# Mutational analysis of a nanobody against a fibronectin type III domain

The target was a fibronectin type III domain-containing protein from Euteleosteomorpha, a group of bony fishes, and the sequence used may represent a single domain of it.

Target sequence: MTTLNVKWEPADGKVKEYKVFYVPAADGAAEAMETVAATATTTVLNGLLPDTLYTVSLVPVYEVGDGQKQSENGKTSKTG

Starting nanobody sequence: EVQLVESGGGLVQAGGSLRLSCVASGINVRDNSLAWYRQPPGNERDWVATIFSRLILDADSVKGRFTVSRDNAKNTLYLQMNSLEPEDTATYYCWDNDNKIWGQGTLVTVSS

This is the structural model for those sequences.
């Protein structure tokens, strides 16, 4: 079992919540999503495949709709 | 030409702290995807953390102990390392993911 730590600066404006998407960077995997509170600036993604490159995306959600998506890649640890 | 120069490495006792710096030229640290990697002796380079825009990703092995940050005015990327363990001993490298450029590295040795 491996994890990734995600941290972010609060988005501008009145955020209602954040959507955190994650998926192995290789095509064909199902994208997973977690929703976190507007006050959150961190989360831990659990149960990830080891030694695997993930694309992680953060979307602030406003009353009027979703804000700008920010994405970056991280790689999980080898389990041995 | 893009250049990354790391500094701040050294010898530290277990439980101690160090701050590494990566001074960039030819890019703005604000606008680029930048990362820290480390290479333990005799091993492959391992990803430690990445920062781009408002988003930071950290490897599981450094959870809660390392903090990546940047100072846009000084065009510098930092890695604050706390609660250091002997297994953190490695050469630490700054990486520009957009230009595919490595720094020369700075050695961190953690003694028990």
């Amino acid at each position: 079992m491996t994890t990734l730590n995600v941290k972010w600066e609060p988005a501008d404006g009145k955020v209602k919540e954040y959507k955190v998407f994650y998926v192995p960077a290789a095509d064909g995997a199902a994208e997973a999503m977690e929703t976190v509170a507007a006050t959150a600036t961190t989360t831990v993604l659990n149960g990830l495949l080891p030694d695997t490159l993930y694309t992680v995306s953060l979307v602030p959600v406003y009353e009027v709709g979703d804000g700008q998506k920010q994405s970056e890649n991280g790689k999980t640890s080898k389990t041995g | 030409e893009v250049q990354l120069v790391e500094s701040g490495g050294g010898l530290v006792q277990a439980g101690g702290s160090l701050r590494l710096s990566c001074v960039a030229s030819g890019i703005n640290v604000r606008d680029n995807s930048l990362a820290w990697y480390r290479q333990p002796p005799g091993n492959e380079r391992d990803w430690v953390a990445t920062i781009f825009s408002r988003l930071i990703l950290d490897a599981d092995s450094v959870k809660g102990r390392f903090t990546v940050s940047r100072d846009n005015a000084k065009n510098t990327l930092y890695l604050q390392m706390n609660s250091l363990e002997p297994e953190d001993t490695a050469t630490y490298y700054c990486w520009d993911n957009d230009n595919k450029i490595w720094g020369q590295g700075t050695l961190v040795t953690v003694s028990s």

Residues are numbered sequentially along each chain, not by an antibody convention. The site comprised the target strands Leu4–Trp8 and Gln70–Lys75, their adjoining loops, and Val44 and Val56 on other strands. The nanobody met it mainly through its second complementarity-determining region (CDR2), whose backbone paired with the Leu4–Trp8 strand.

Binding was never measured, and all structures and effects described here came from a predictive model. Each variant was built on, and compared with, the best design at that point, termed the incumbent.

## Serine 53 to glycine and aspartate 58 to glutamate

With these two CDR2 mutations, predicted binding improved. Ser53 had hydrogen-bonded to target Gln70. Glycine only grazed that residue, but the backbone of binder Arg54 now bonded to it. Glu58 kept the aspartate's backbone pairing with target Asn5 and its salt bridge to target Lys7, while its packing shifted from Asn5 to Lys7. The longer acid may have suited the lysine better, although either mutation could have supplied the gain. This variant became the incumbent.

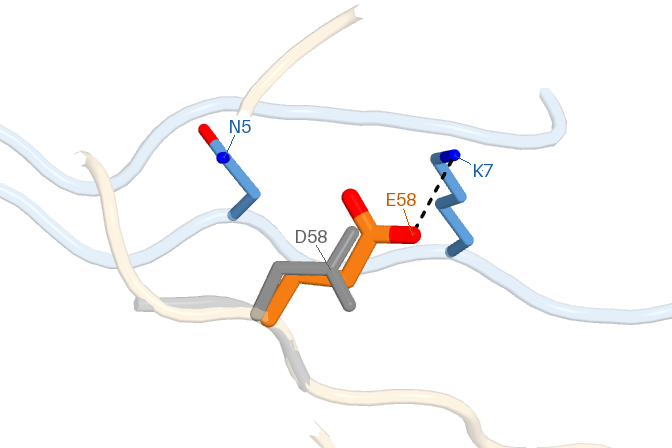
Aspartate 58 to glutamate beside target Asn5 and Lys7, with the old side chain in gray, the new in orange and target residues in blue. The close-ups each come from a single predicted structure, whose polar contacts are dashed; only those that persist from model to model count as bonds in the text.

## Leucine 57 to tyrosine

The predicted effect of tyrosine at CDR2 position 57 was to weaken binding greatly. Leu57 had rested against target Val6, Val56, Glu72 and Asn73, between the site's two main strands. The variant could not be placed reliably on the target, suggesting that a rigid, hydroxyl-bearing ring did not fit this partly hydrophobic hollow.

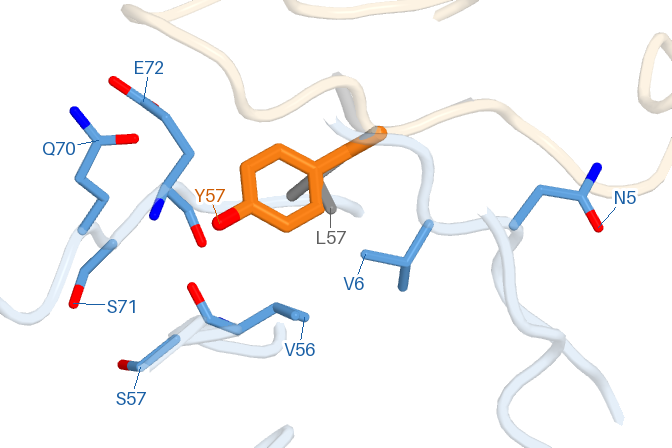
Leucine 57 to tyrosine, laid onto the earlier design's pose, near target Val6, Val56 and Glu72.

## Phenylalanine 52 to leucine and leucine 55 to asparagine

Once these CDR2 mutations were introduced, the modelled interaction weakened sharply, and no dependable binding mode remained. Phe52 had lain against target Glu72, and Leu55 against target Ser71. A polar amide may have been a poor substitute for the nonpolar surface of Leu55, but the two effects could not be separated.

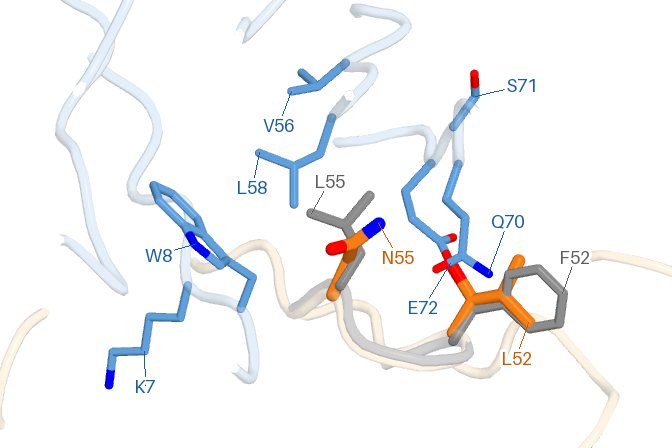
Leucine 55 to asparagine and phenylalanine 52 to leucine near target Gln70, Ser71 and Glu72.

## Phenylalanine 52 to tryptophan, glycine 53 to glutamine and glutamate 58 to threonine

For this triple mutation, predicted binding suffered severely. It added bulk at positions facing target Glu72 and Gln70 and removed the charge that had paired with target Lys7. The model found no convincing complex, and crowding, the lost salt bridge or both could have been responsible.

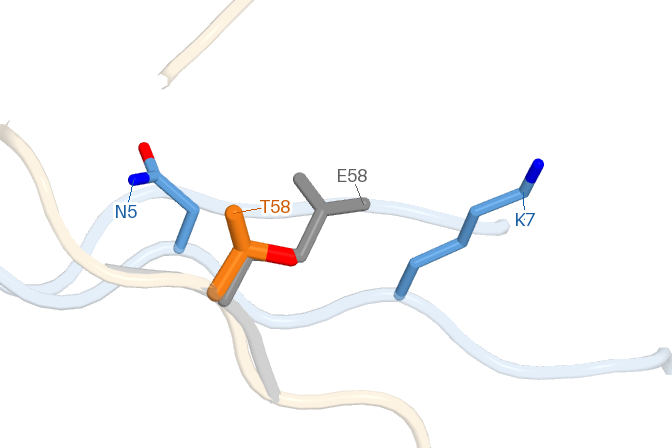
Glutamate 58 to threonine beside target Asn5 and Lys7.

## Leucine 57 to valine and glutamate 58 to leucine

This pair was predicted to weaken binding greatly, leaving the nanobody's placement uncertain. Valine offered less reach toward target Val6 and Val56, and leucine could not replace the glutamate's salt bridge to target Lys7. Neither mutation could be singled out.

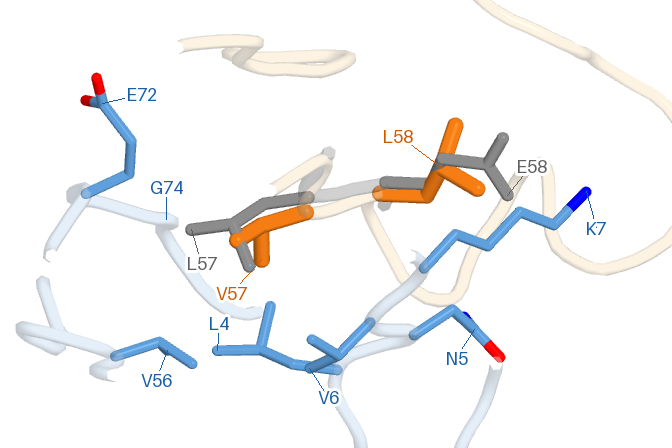
Leucine 57 to valine and glutamate 58 to leucine near target Asn5, Val6, Lys7 and Val56.

## Leucine 57 to glycine

Once glycine occupied position 57, the computed interaction became far weaker, with no reliable arrangement of the two chains. Deleting the side chain presumably left the hollow at target Val6 and Val56 empty, and may also have loosened the binder segment that paired with the target strand.

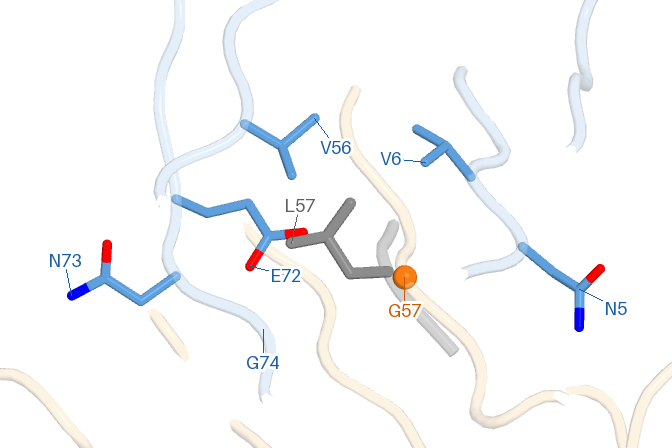
Leucine 57 to glycine near target Val6, Val56, Glu72 and Asn73.

## Glutamate 58 to valine and alanine 59 to glutamine

With these CDR2 mutations, predicted binding suffered. Val58 preserved the backbone pairing with target Asn5 but lost the packing and salt bridge to target Lys7. Gln59 touched target Ser77 and lacked the alanine's backbone bond to Asn5. Binder Lys63 gained a hydrogen bond to Asn5 and left target Val44. The new contacts apparently did not compensate for those lost.

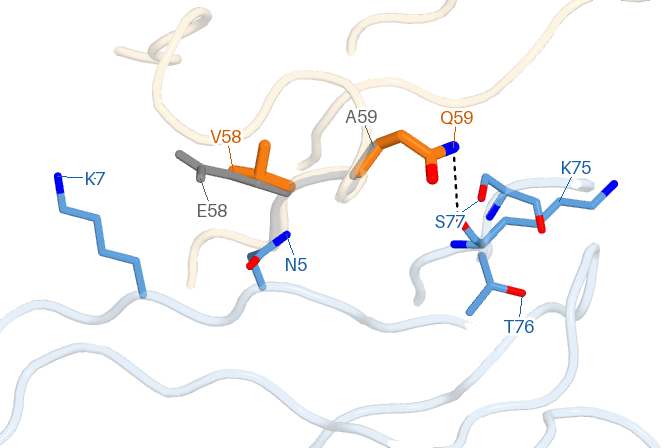
Glutamate 58 to valine and alanine 59 to glutamine near target Asn5, Lys7 and Ser77.

## Threonine 50 to serine

The predicted effect of serine at CDR2 position 50 was to strengthen binding greatly. Like threonine, it lay against target Glu72, but it also hydrogen-bonded to the backbone of target Asn73. Removing the methyl group may have let the hydroxyl approach that strand more closely. Although binder Asp60 and Lys63 lost their packing against target Thr3 and Val44, respectively, this variant became the incumbent.

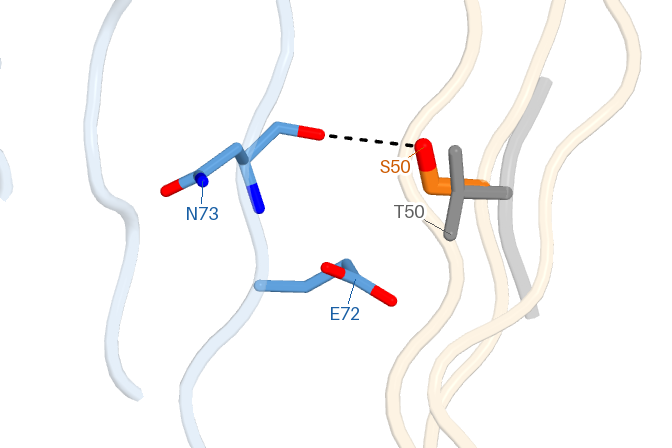
Threonine 50 to serine beside target Glu72 and Asn73.

## Asparagine 32 to glutamate and serine 50 to threonine

Once these mutations were introduced, the modelled interaction weakened. Position 32, in CDR1, made no persistent target contact as either residue. Thr50 still touched target Glu72 but lost the bond to the target Asn73 backbone. That loss was the likelier cause, although an indirect effect of Glu32 could not be excluded.

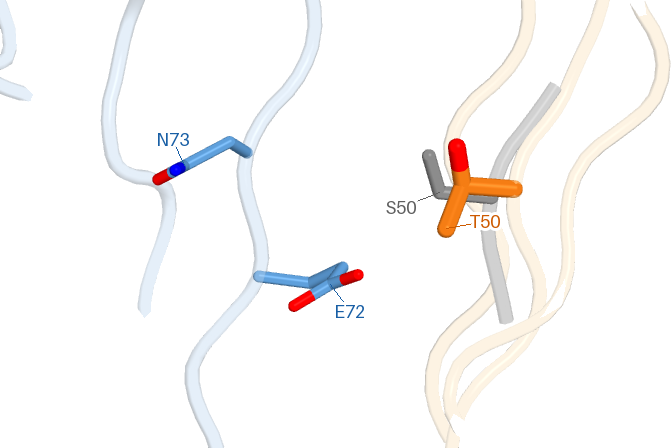
Serine 50 to threonine beside target Glu72 and Asn73.

## Leucine 57 to tryptophan

With tryptophan at position 57, predicted binding suffered severely, and no credible complex formed. The indole was probably too large for the space leucine had filled between target Val6, Val56, Glu72 and Asn73.

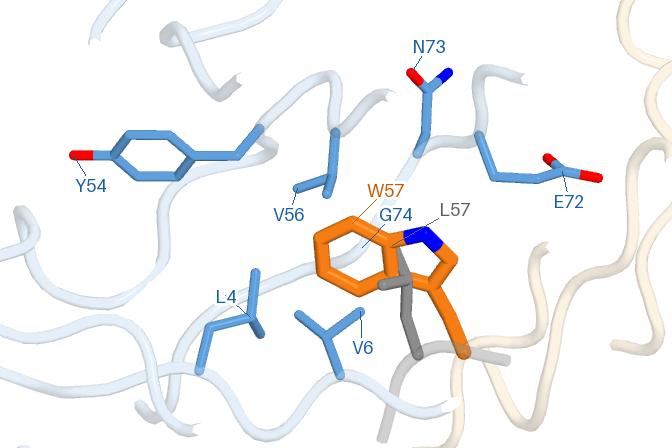
Leucine 57 to tryptophan near target Val6, Val56, Glu72 and Asn73.

## Serine 50 to asparagine and glycine 53 to alanine

These mutations were predicted to weaken binding greatly. Asn50 retained both the packing on target Glu72 and the bond to the target Asn73 backbone, and Ala53, like glycine, only brushed target Gln70. Binder Arg54 lost its backbone bond to Gln70. These modest differences did not account for so large a decline, but they indicated that the Asn73 bond alone was insufficient.

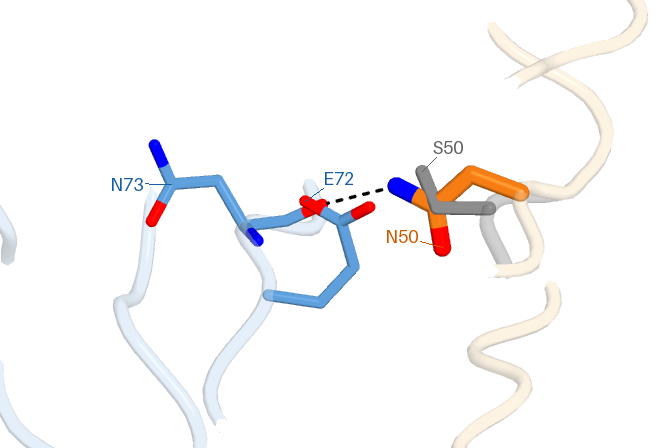
Serine 50 to asparagine beside target Glu72 and Asn73.

## Leucine 57 to arginine

Once arginine replaced Leu57, the computed interaction weakened sharply, and the binding mode became indeterminate. Despite the nearby acid of target Glu72, a long, charged side chain seemed ill suited to the nonpolar surface of target Val6 and Val56.

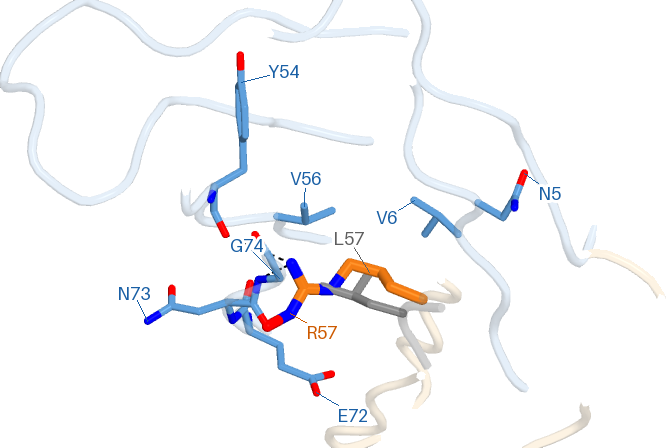
Leucine 57 to arginine near target Val6, Val56 and Glu72.

## Leucine 57 to phenylalanine

With phenylalanine at position 57, predicted binding fell steeply, and the nanobody had no settled position. Because this ring was as nonpolar as leucine, the hollow at target Val6 and Val56 appeared to select for size and shape as well as hydrophobicity.

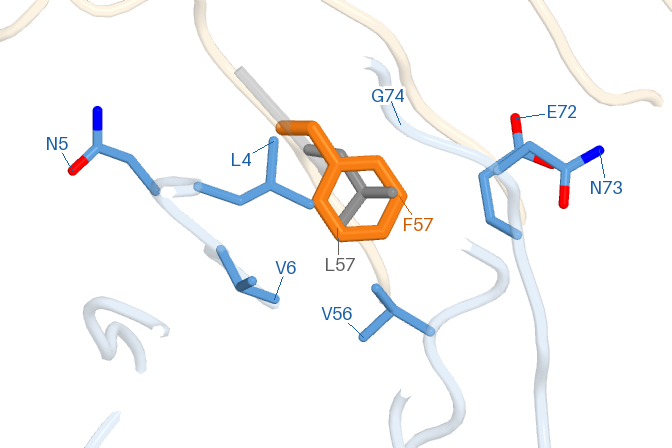
Leucine 57 to phenylalanine near target Val6, Val56, Glu72 and Asn73.

## Serine 50 to leucine, glycine 53 to lysine and isoleucine 56 to leucine

The predicted effect of these three CDR2 mutations was a large loss of binding, with no trustworthy complex. Leu50 lacked the hydroxyl that had reached target Asn73, and Lys53 added bulk and charge near target Gln70. Leu56 replaced a strand-favoring, β-branched residue that had paired with and packed against target Lys7. Any of these could have contributed.

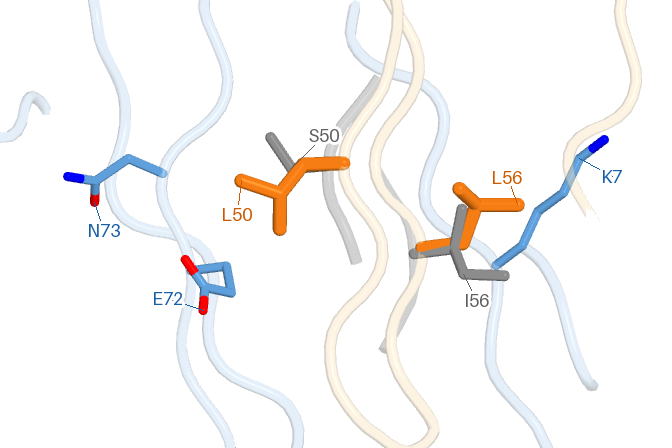
Isoleucine 56 to leucine and serine 50 to leucine near target Lys7, Glu72 and Asn73.

## Arginine 54 to tyrosine

Once tyrosine occupied CDR2 position 54, the modelled interaction weakened. It preserved the arginine's backbone pairing and packing with target Glu9. However, it lost the target's other contributions: the Asp12 salt bridge, the Ala11 contact, and the hydrogen bonds to Gln70 and the Pro10 backbone. Binder Leu55 gained packing on Gln70, but this acidic loop appeared to prefer a positively charged hydrogen-bond donor.

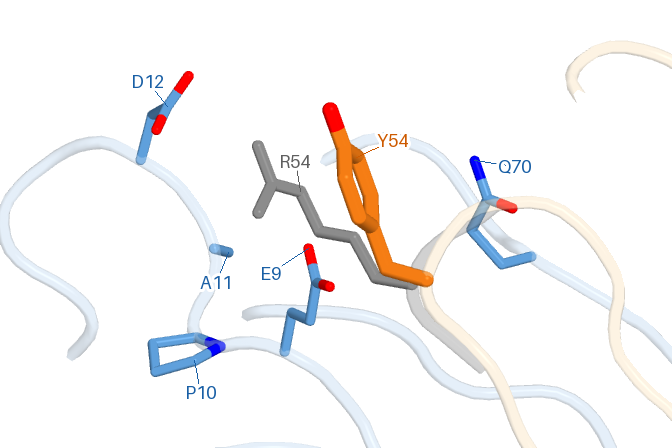
Arginine 54 to tyrosine beside target Glu9, Pro10, Ala11, Asp12 and Gln70.

## Isoleucine 56 to glutamate and lysine 100 to glycine

For this pair, predicted binding suffered. Glu56 kept the backbone pairing with target Lys7 but lost the isoleucine's packing against it, and no salt bridge formed despite the opposite charges. Position 100, in CDR3, had no lasting target contact before or after. The lost packing was therefore the more plausible cause, though it was not tested alone.

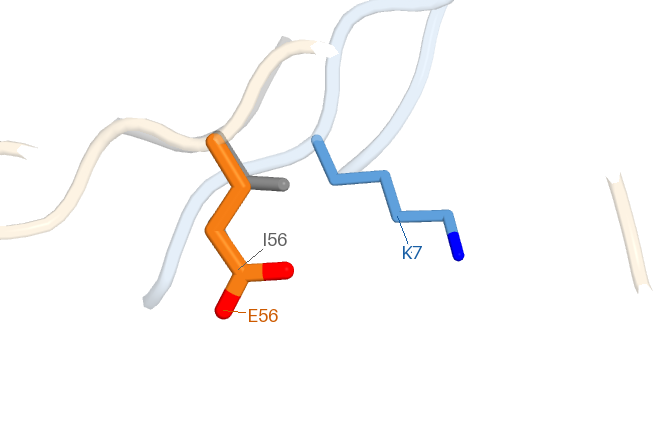
Isoleucine 56 to glutamate beside target Lys7.

## Asparagine 32 to glutamate, serine 50 to threonine and phenylalanine 52 to glycine

Together these mutations were predicted to strengthen binding. Glu32 again made no persistent contact, and Gly52 only skimmed target Glu72, where the phenyl ring had packed. Thr50 still lay against Glu72 and this time kept the bond to the target Asn73 backbone. The first two mutations without Gly52 had lowered predicted binding, so the glycine made the difference in this background. Removing the ring may have let CDR2 settle closer to the strand. The variant became the incumbent, carrying all three mutations.

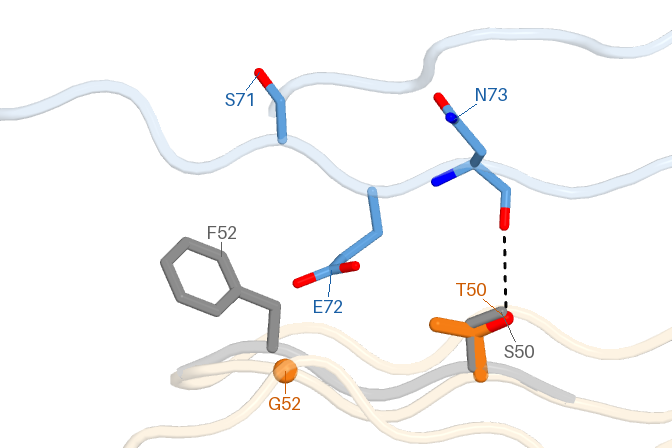
Serine 50 to threonine and phenylalanine 52 to glycine near target Ser71, Glu72 and Asn73.

## Glycine 52 to arginine, arginine 54 to lysine and leucine 57 to valine

Once these mutations were introduced, the computed interaction weakened greatly. Arg52 made only glancing contact with target Gln70 and Glu72. Lys54 kept the hydrogen bonds to target Glu9 and Pro10 and the Asp12 salt bridge, but lost the incumbent's Glu9 salt bridge and its contacts with Ala11 and Gln70. Val57 reached only target Val56.

Binder Thr50 and Glu58 also each lost a hydrogen bond, to target Asn73 and Asn5, respectively. New packing of binder Leu55 on target Gln70 and binder Lys63 on target Val44 apparently did not offset these losses, which could not be assigned to one mutation.

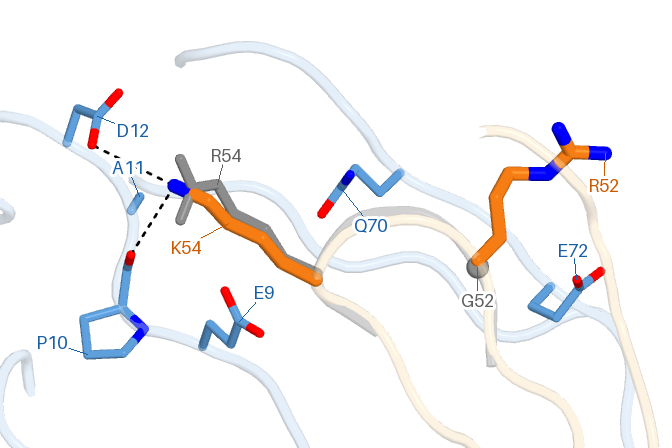
Arginine 54 to lysine and glycine 52 to arginine near target Glu9, Asp12, Gln70 and Glu72.

## The resulting design

The best design overall carried Glu32, Gly52, Gly53 and Glu58, with position 50 returned to its original threonine. It was predicted to bind far better than the starting nanobody, through a well-defined interface.

Its sequence: EVQLVESGGGLVQAGGSLRLSCVASGINVRDESLAWYRQPPGNERDWVATIGGRLILEADSVKGRFTVSRDNAKNTLYLQMNSLEPEDTATYYCWDNDNKIWGQGTLVTVSS

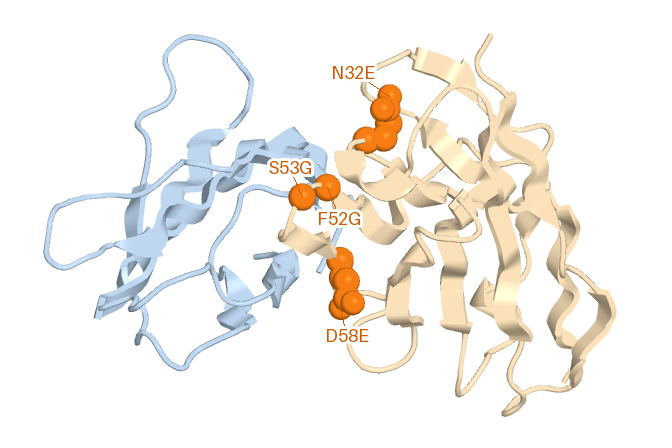
The whole final complex, with the target in pale blue, the binder in pale orange and the side chains that differ from the start as orange spheres.

## What the target required of a binder

The predictions favored a CDR2 whose backbone paired with target Asn5, Lys7 and Glu9 through binder positions 58, 56 and 54. The strictest preference was for leucine at position 57, against target Val6 and Val56, where aromatic rings, arginine and glycine were each strongly disfavored. Arginine suited position 54 at the acidic Glu9–Asp12 loop, while isoleucine at 56 and glutamate at 58 offered target Lys7 nonpolar packing and an opposite charge.

Along the other strand, the predictions favored a small hydroxyl residue at position 50 that could reach the target Asn73 backbone: serine with Phe52 present, or threonine with Gly52. Glycine was favored at 52 and 53, with Leu55 retained against target Ser71 and Glu72. Binder Ser33 bonded to target Glu72, framework Trp47 packed on target Leu4, Gly74 and Lys75, and framework Glu44 formed a salt bridge with target Lys78, although none of these three was varied.

The predictions argued against replacing Leu57 or removing the charges at 54 and 58. They also cautioned against enlarging the incumbent's residues at 50, 52 and 53 beyond those described above, although such changes were only tested in combination.